The target, a WYL domain-containing protein from Alphaproteobacteria, presents strands and loops where aromatic side chains lie among charged and polar ones. A binder must cover the oily surfaces while compensating polar groups for the water it displaces. Here a 69-residue helical minibinder takes on that problem.

Target sequence: MEELICKAIQRRTRISFMYKGVRREVEPHLLGYDFRGKLTLSAWQLQGNSEEGFRNFHISEIAGIARGLIGFPRPRPGYNPNDQTIPQVVCRLGLHQVT

Starting binder: NPAPLPDDPEYEQERRAFLRFRRRQRAAGRGGMSPLELIAAFQPEARRVRRARRARGETPEQAIRRLAQ

This is the structural model for those sequences.
């Protein structure tokens, strides 16, 4: 799962998965270990249980992960590549735009 | 602004506690810890925060509101 997520971050592609009983569609931005030592995806949620915006997902609770065909050209507003609550980064989105 | 989190007030309380803990480590001259050392050092503090909230009879949501002052 880690390799799939990091590839989606590098290629700037949307992913979907089940999380806590709800299907999510997200734009993956950062994967790393959080303050609880849990491997965590920070992603912009497009569709799910609440309004659009950044959410943290513990990847141990992700099921049915799939890559989409739709890309995203730039980081979403409010992206923090130096999120101090995820001190150990595995992979993250750069700030540059990809055409 | 912090990223939106799942609807889990206990997670949010501990996230805020971690940010305070991290600032305290820097102020005490321990800002050079590796990320994994920092995560490990926080776990006893996380347990203490949880115990103190329970001793006050607060929900995690109430504790967040108190600490947001």
């Amino acid at each position: 799962m880690e390799e799939l997520i990091c590839k989606a971050i590098q290629r700037r592609t949307r992913i979907s998965f089940m999380y806590k009983g709800v299907r999510r569609e997200v734009e993956p931005h950062l994967l790393g270990y959080d303050f609880r030592g849990k491997l965590t995806l920070s992603a912009w949620q497009l569709q799910g249980n609440s309004e659009e915006g950044f959410r943290n997902f513990h990847i141990s609770e992700i099921a049915g992960i799939a890559r989409g065909l739709i890309g995203f050209p730039r980081p979403r507003p409010g992206y923090n590549p130096n999120d101090q609550t995820i001190p150990q980064v595995v992979c993250r989105l750069g700030l540059h735009q990809v055409t | 602004n912090p990223a939106p989190l799942p609807d889990d007030p206990e997670y949010e309380q501990e996230r805020r506690a971690f940010l305070r803990f991290r600032r305290r480590q820097r102020a005490a001259g321990r800002g050079g810890m590796s990320p994994l050392e920092l995560i490990a050092a926080f776990q006893p503090e996380a347990r203490r925060v949880r115990r103190a909230r329970r001793a006050r009879g607060e929900t995690p949501e109430q504790a967040i509101r108190r600490l947001a002052q």

All structures and outcomes are computed predictions about the interface, not measurements. Each trial mutates the template, the best binder so far. Mutated residues belong to the binder, and the partners they touch belong to the target.

## Trial 1: I39V

Ile39, in helix 2, packs against Tyr33, Asp34, Phe35 and Pro87. Is I39V expected to keep, gain or lose binding?

It is likely to lose binding. Valine retains only Phe35 and Pro87, the pose shifts, and binder Phe18 also leaves Pro87. Isoleucine's extra carbon probably helps seat the helix.

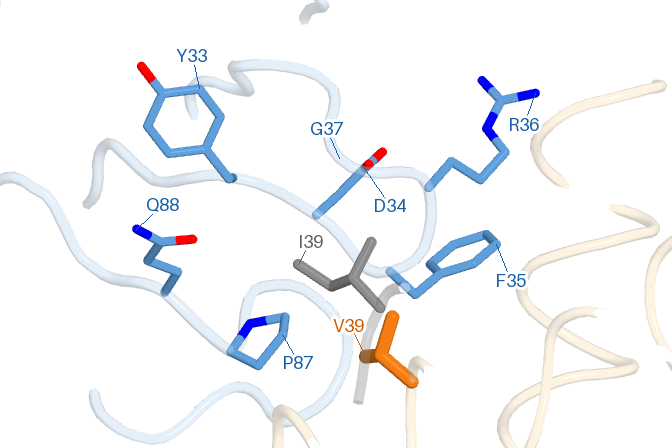
I39V near target Tyr33, Asp34, Phe35 and Pro87, with the old side chain gray, the new one orange and target residues blue. Dashes in these pictures mark polar contacts in a single prediction; the text follows the consensus of the predictions, so the two can differ.

## Trial 2: E14M

Glu14, in helix 1, lies against Phe35 and forms a salt bridge with Arg36. Would E14M compromise the binder's hold?

The predicted hold stays about the same. Methionine keeps the Phe35 contact without the salt bridge, suggesting that this ion pair adds little or that nonpolar packing compensates. Glu14 stays.

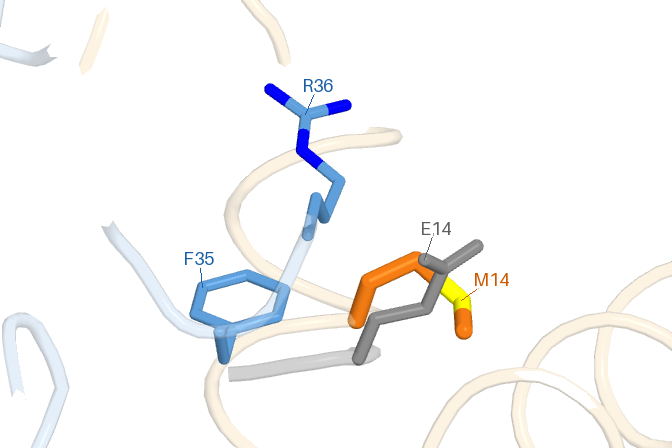
E14M beside target Phe35 and Arg36.

## Trial 3: P6D

Pro6, in the N-terminal loop, has no lasting partner. Is P6D beneficial, detrimental or neutral?

It is predicted to be beneficial and enters the template. Asp6 forms salt bridges with Arg24 and Arg55, hydrogen-bonds to Asn49, and touches Tyr19 and Phe57. Its backbone and that of binder Pro4 hydrogen-bond to the target's Asn56 backbone. The carboxylate probably anchors the loop at this positive patch, and replacing proline also frees a backbone NH.

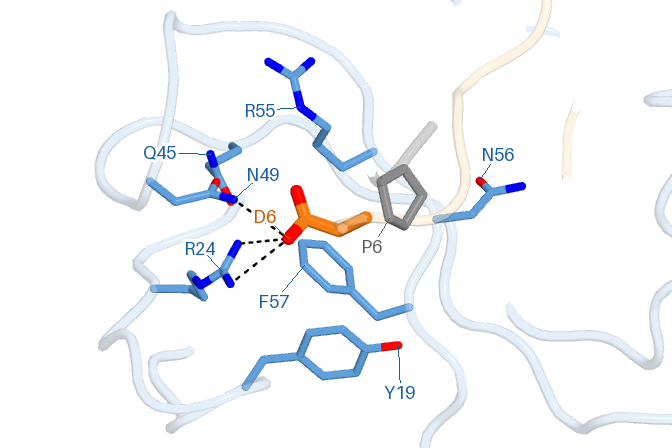
P6D among target Tyr19, Arg24, Asn49, Arg55, Asn56 and Phe57.

## Trial 4: D6G and Y11W

Asp6 pairs with Arg24 and Arg55, while Tyr11, in helix 1, touches Phe35 and hydrogen-bonds to Asp34. Is D6G with Y11W an upgrade over the template?

It is a predicted downgrade. Gly6 has no steady partner, and neighboring loop contacts disappear. Trp11 meets Phe35 and Arg36 but lacks the Asp34 bond. Losing the acidic anchor is a plausible cause, though the mutations cannot be judged separately.

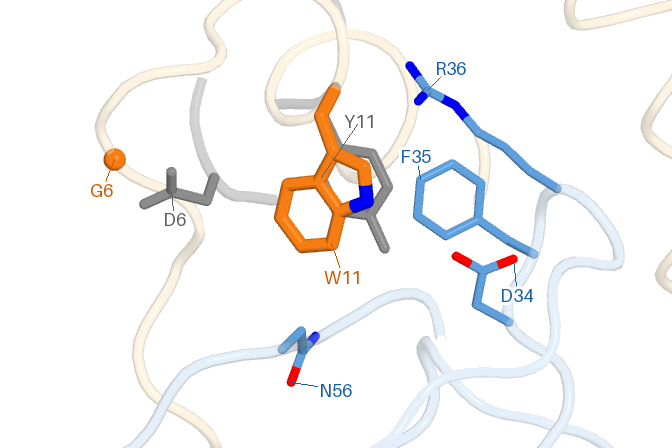
D6G and Y11W near target Asp34, Phe35, Arg36 and Asn56, with the old binder laid onto the new pose.

## Trial 5: F18I

Phe18, in helix 1, spans Phe35, Thr85 and Pro87. Does the F18I variant lose affinity?

Yes, predicted affinity falls sharply. Ile18 misses Pro87, and binder Ile39 loses Tyr33 and Asp34. A short, branched chain apparently cannot cover the surface that the flat ring does.

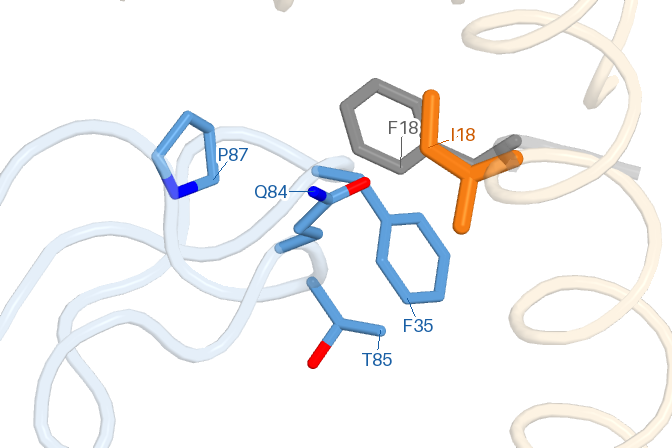
F18I beside target Phe35, Thr85 and Pro87.

## Trial 6: F42L

Phe42, in helix 2, rests on Phe35. Should F42L keep, gain or lose binding?

It is predicted to lose a great deal. No reliable pose emerges, so leucine's contacts are unknown. The larger aromatic ring may be needed to enclose Phe35 or to support the binder's own helices.

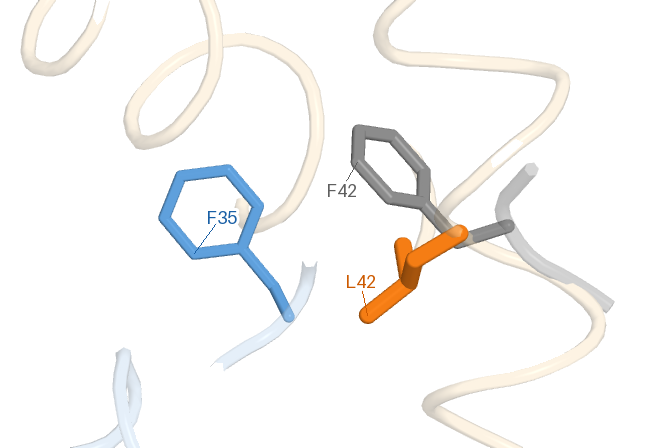
F42L with target Phe35.

## Trial 7: L19K

Leu19, in helix 1, touches Gln84 and Thr85. Would L19K loosen the binder's grip?

Probably not, as the computed grip is much the same. Lys19 makes no lasting contact, and binder Phe18 loses Thr85. Leucine's packing against this polar edge seems dispensable, but the template retains it.

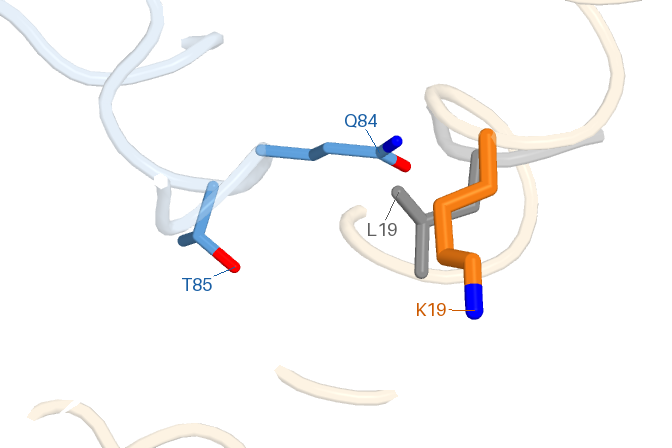
L19K near target Gln84 and Thr85.

## Trial 8: L5I and R15K

Leu5, in the loop, contacts Asn56, Phe57 and His58, and Arg15, in helix 1, contacts Phe35 and Thr85. Which describes L5I with R15K: beneficial, detrimental or neutral?

The prediction is beneficial, and both mutations are carried forward. Ile5 keeps Asn56 and His58, and Lys15 keeps arginine's partners. Binder Tyr11 gains a hydrogen bond to Asn56, while Asp6 gives up Tyr19, Phe57 and its Asn56 backbone bond. These exchanges do not clearly explain the gain, and neither mutation can be credited alone.

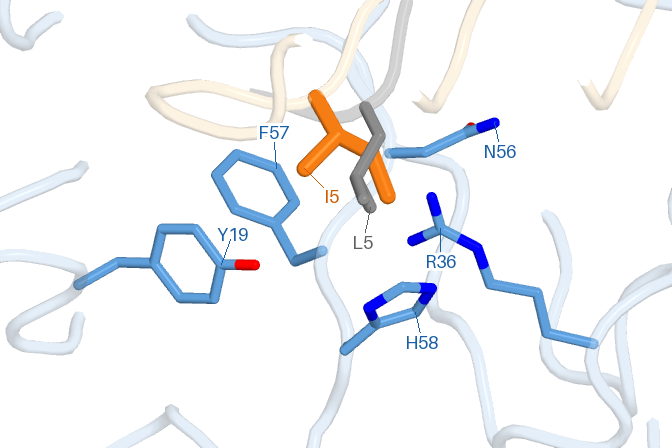
L5I near target Asn56, Phe57 and His58.

## Trial 9: I5R

Ile5 packs against Asn56 and His58. Does I5R improve on the template?

No, the modelled binding is weaker. Arg5 only grazes Asn49. Binder Ala3 leaves Phe54 and Arg55, and Pro4 loses its Asn56 backbone bond. A long cation probably fits poorly where a compact hydrophobic group holds the loop down near the target's arginines.

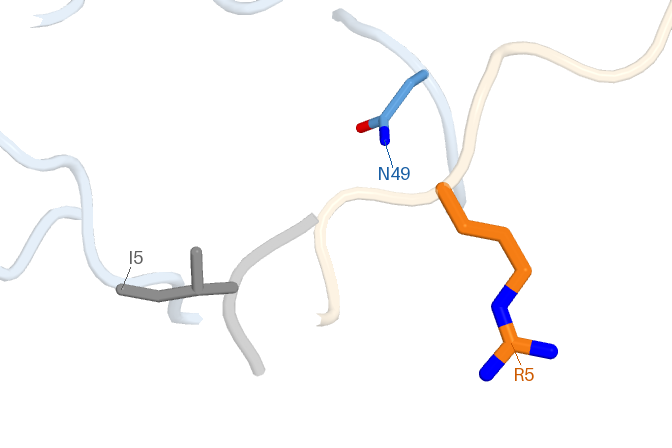
I5R near target Asn49, with the old binder laid onto the new pose.

## Trial 10: L67E

Leu67, in helix 3, makes no steady contact with the target. Does L67E cost affinity?

No, it gains predicted affinity and joins the template. Glu67 makes no steady contact either, so the interface does not explain the result. An effect on the binder's fold or overall charge is possible.

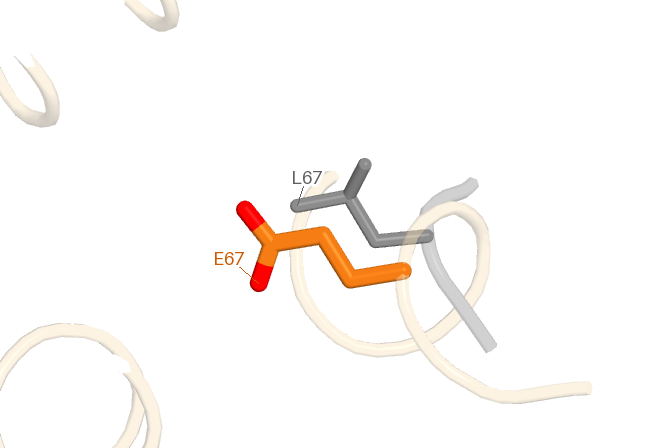
L67E, with no target residue close enough to be drawn.

## Trial 11: F18M

Phe18 lies across Phe35, Thr85 and Pro87. Is F18M likely to keep, gain or lose binding?

The predicted loss is large. Met18 touches only Phe35, and binder Asp6 and Asp7 lose their bonds to Lys20. Flexible methionine is hydrophobic, but probably lacks the breadth and rigidity to bridge this surface.

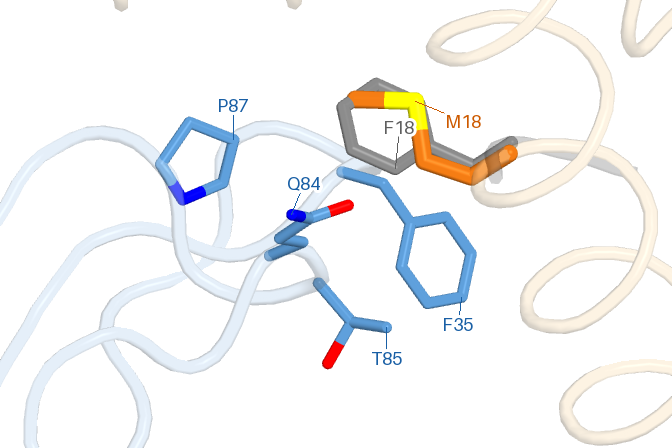
F18M beside target Phe35, Thr85 and Pro87.

## Trial 12: A3I and L36M

Ala3, in the loop, sits against Phe54 and Arg55, and Leu36, in helix 2, meets Gln88. Would A3I with L36M compromise the hold?

Yes, the hold is expected to weaken. Met36 still meets Gln88, but Ile3 has no stable partner, and binder Pro4 and Ile5 lose Asn56. Isoleucine may be too bulky for alanine's place, although a contribution from L36M cannot be excluded.

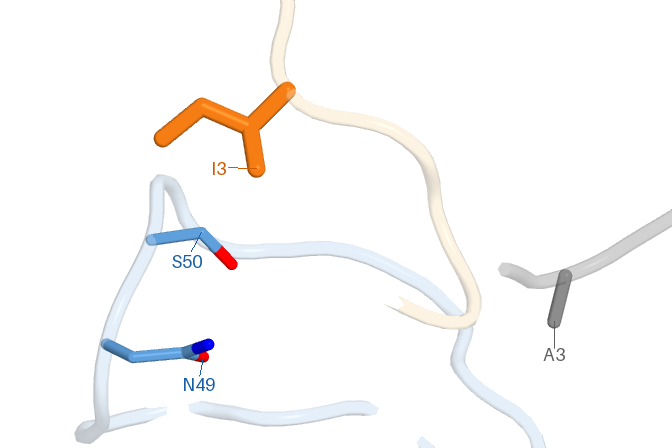
A3I near target Asn49 and Ser50, with the old binder laid onto the new pose.

## Trial 13: D6E and Y11D

Asp6 bonds to Lys20, Arg24, Asn49 and Arg55. Tyr11 touches Phe35 and hydrogen-bonds to Asn56. Is D6E with Y11D beneficial, detrimental or neutral?

The pair is predicted to be detrimental. Glu6 trades aspartate's partners for Asn56, while Asp11 forms a salt bridge with Arg36 but leaves Phe35. The longer acid may misalign the loop, the missing ring may uncover Phe35, or both.

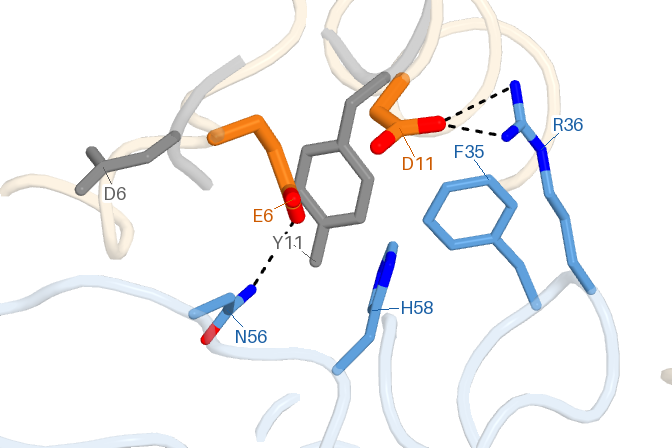
D6E and Y11D near target Phe35, Arg36, Asn56 and His58, with the old binder laid onto the new pose.

## Trial 14: F18L

The ring of Phe18 contacts Phe35, Thr85 and Pro87. Is F18L an upgrade?

No, it is a large predicted downgrade. Leu18 keeps Phe35 and Thr85, but the pose shifts and the N-terminal loop rearranges. Like isoleucine and methionine, leucine misses Pro87, suggesting that shape matters here beyond hydrophobicity.

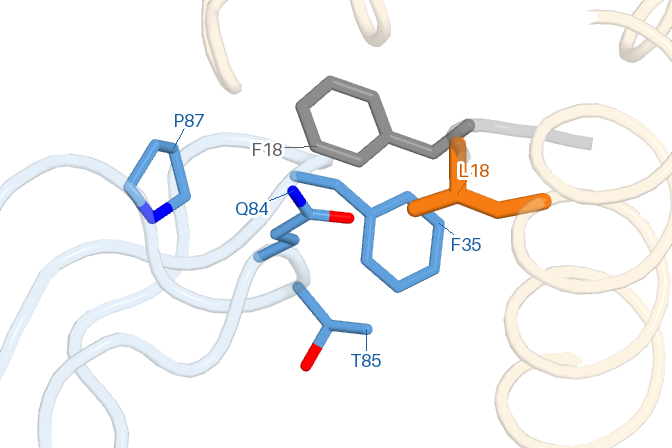
F18L beside target Phe35, Thr85 and Pro87.

## Trial 15: K15S

Lys15 lies against Phe35 and Thr85. Does the K15S variant lose affinity?

No, predicted affinity is roughly preserved. Serine touches the same partners, so neither length nor positive charge appears necessary. The template keeps Lys15.

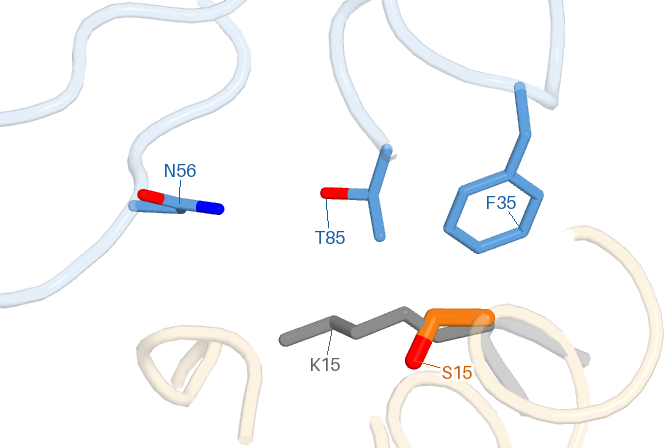
K15S near target Phe35, Asn56 and Thr85.

## Trial 16: E14Y and F18Y

Glu14 touches Phe35 and pairs with Arg36, while Phe18 covers Phe35, Thr85 and Pro87. Is E14Y with F18Y expected to keep, gain or lose binding?

It is likely to lose binding. Tyr14 packs against Phe35 and Arg36 without a salt bridge. Tyr18 keeps Phe35 and hydrogen-bonds to the Gln84 backbone, but leaves Thr85 and Pro87. Its hydroxyl may draw the ring out of position, though either mutation could be responsible for the loss.

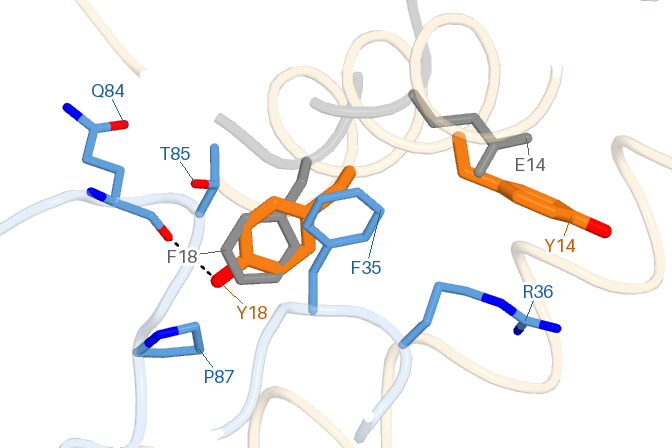
F18Y and E14Y near target Phe35, Arg36, Gln84, Thr85 and Pro87.

## What the target wants

The best design is the template from trial 10, carrying L5I, P6D, R15K and L67E. It has a confidently modelled interface and is predicted to bind far better than the start.

Final binder: NPAPIDDDPEYEQEKRAFLRFRRRQRAAGRGGMSPLELIAAFQPEARRVRRARRARGETPEQAIRREAQ

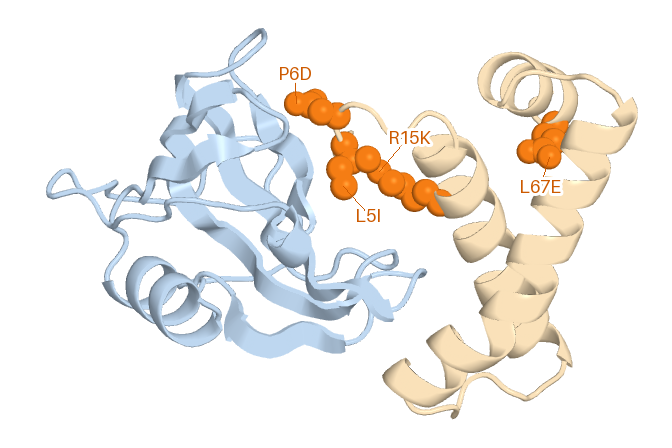
The final complex, with the target pale blue, the binder pale orange and side chains that differ from the start as orange spheres.

The predictions favor a hydrophobic enclosure around target Phe35. Binder Phe18 and Ile39 extend it to target Pro87, and Phe42 adds another ring. Smaller or more flexible replacements at these positions are best avoided. Binder Tyr11 also lines the patch, though it is only ever mutated alongside position 6.

They also favor an anchored N-terminal loop, with binder Asp6 facing target Arg24 and Arg55, a compact hydrophobic residue rather than arginine at position 5, and probably a small residue at position 3. Binder positions 14, 15 and 19 tolerate methionine, serine and lysine respectively, while glutamate is preferred at 67 for reasons the contacts leave open. A new salt bridge or hydrogen bond does not appear to repay disturbing the hydrophobic enclosure or the loop anchor.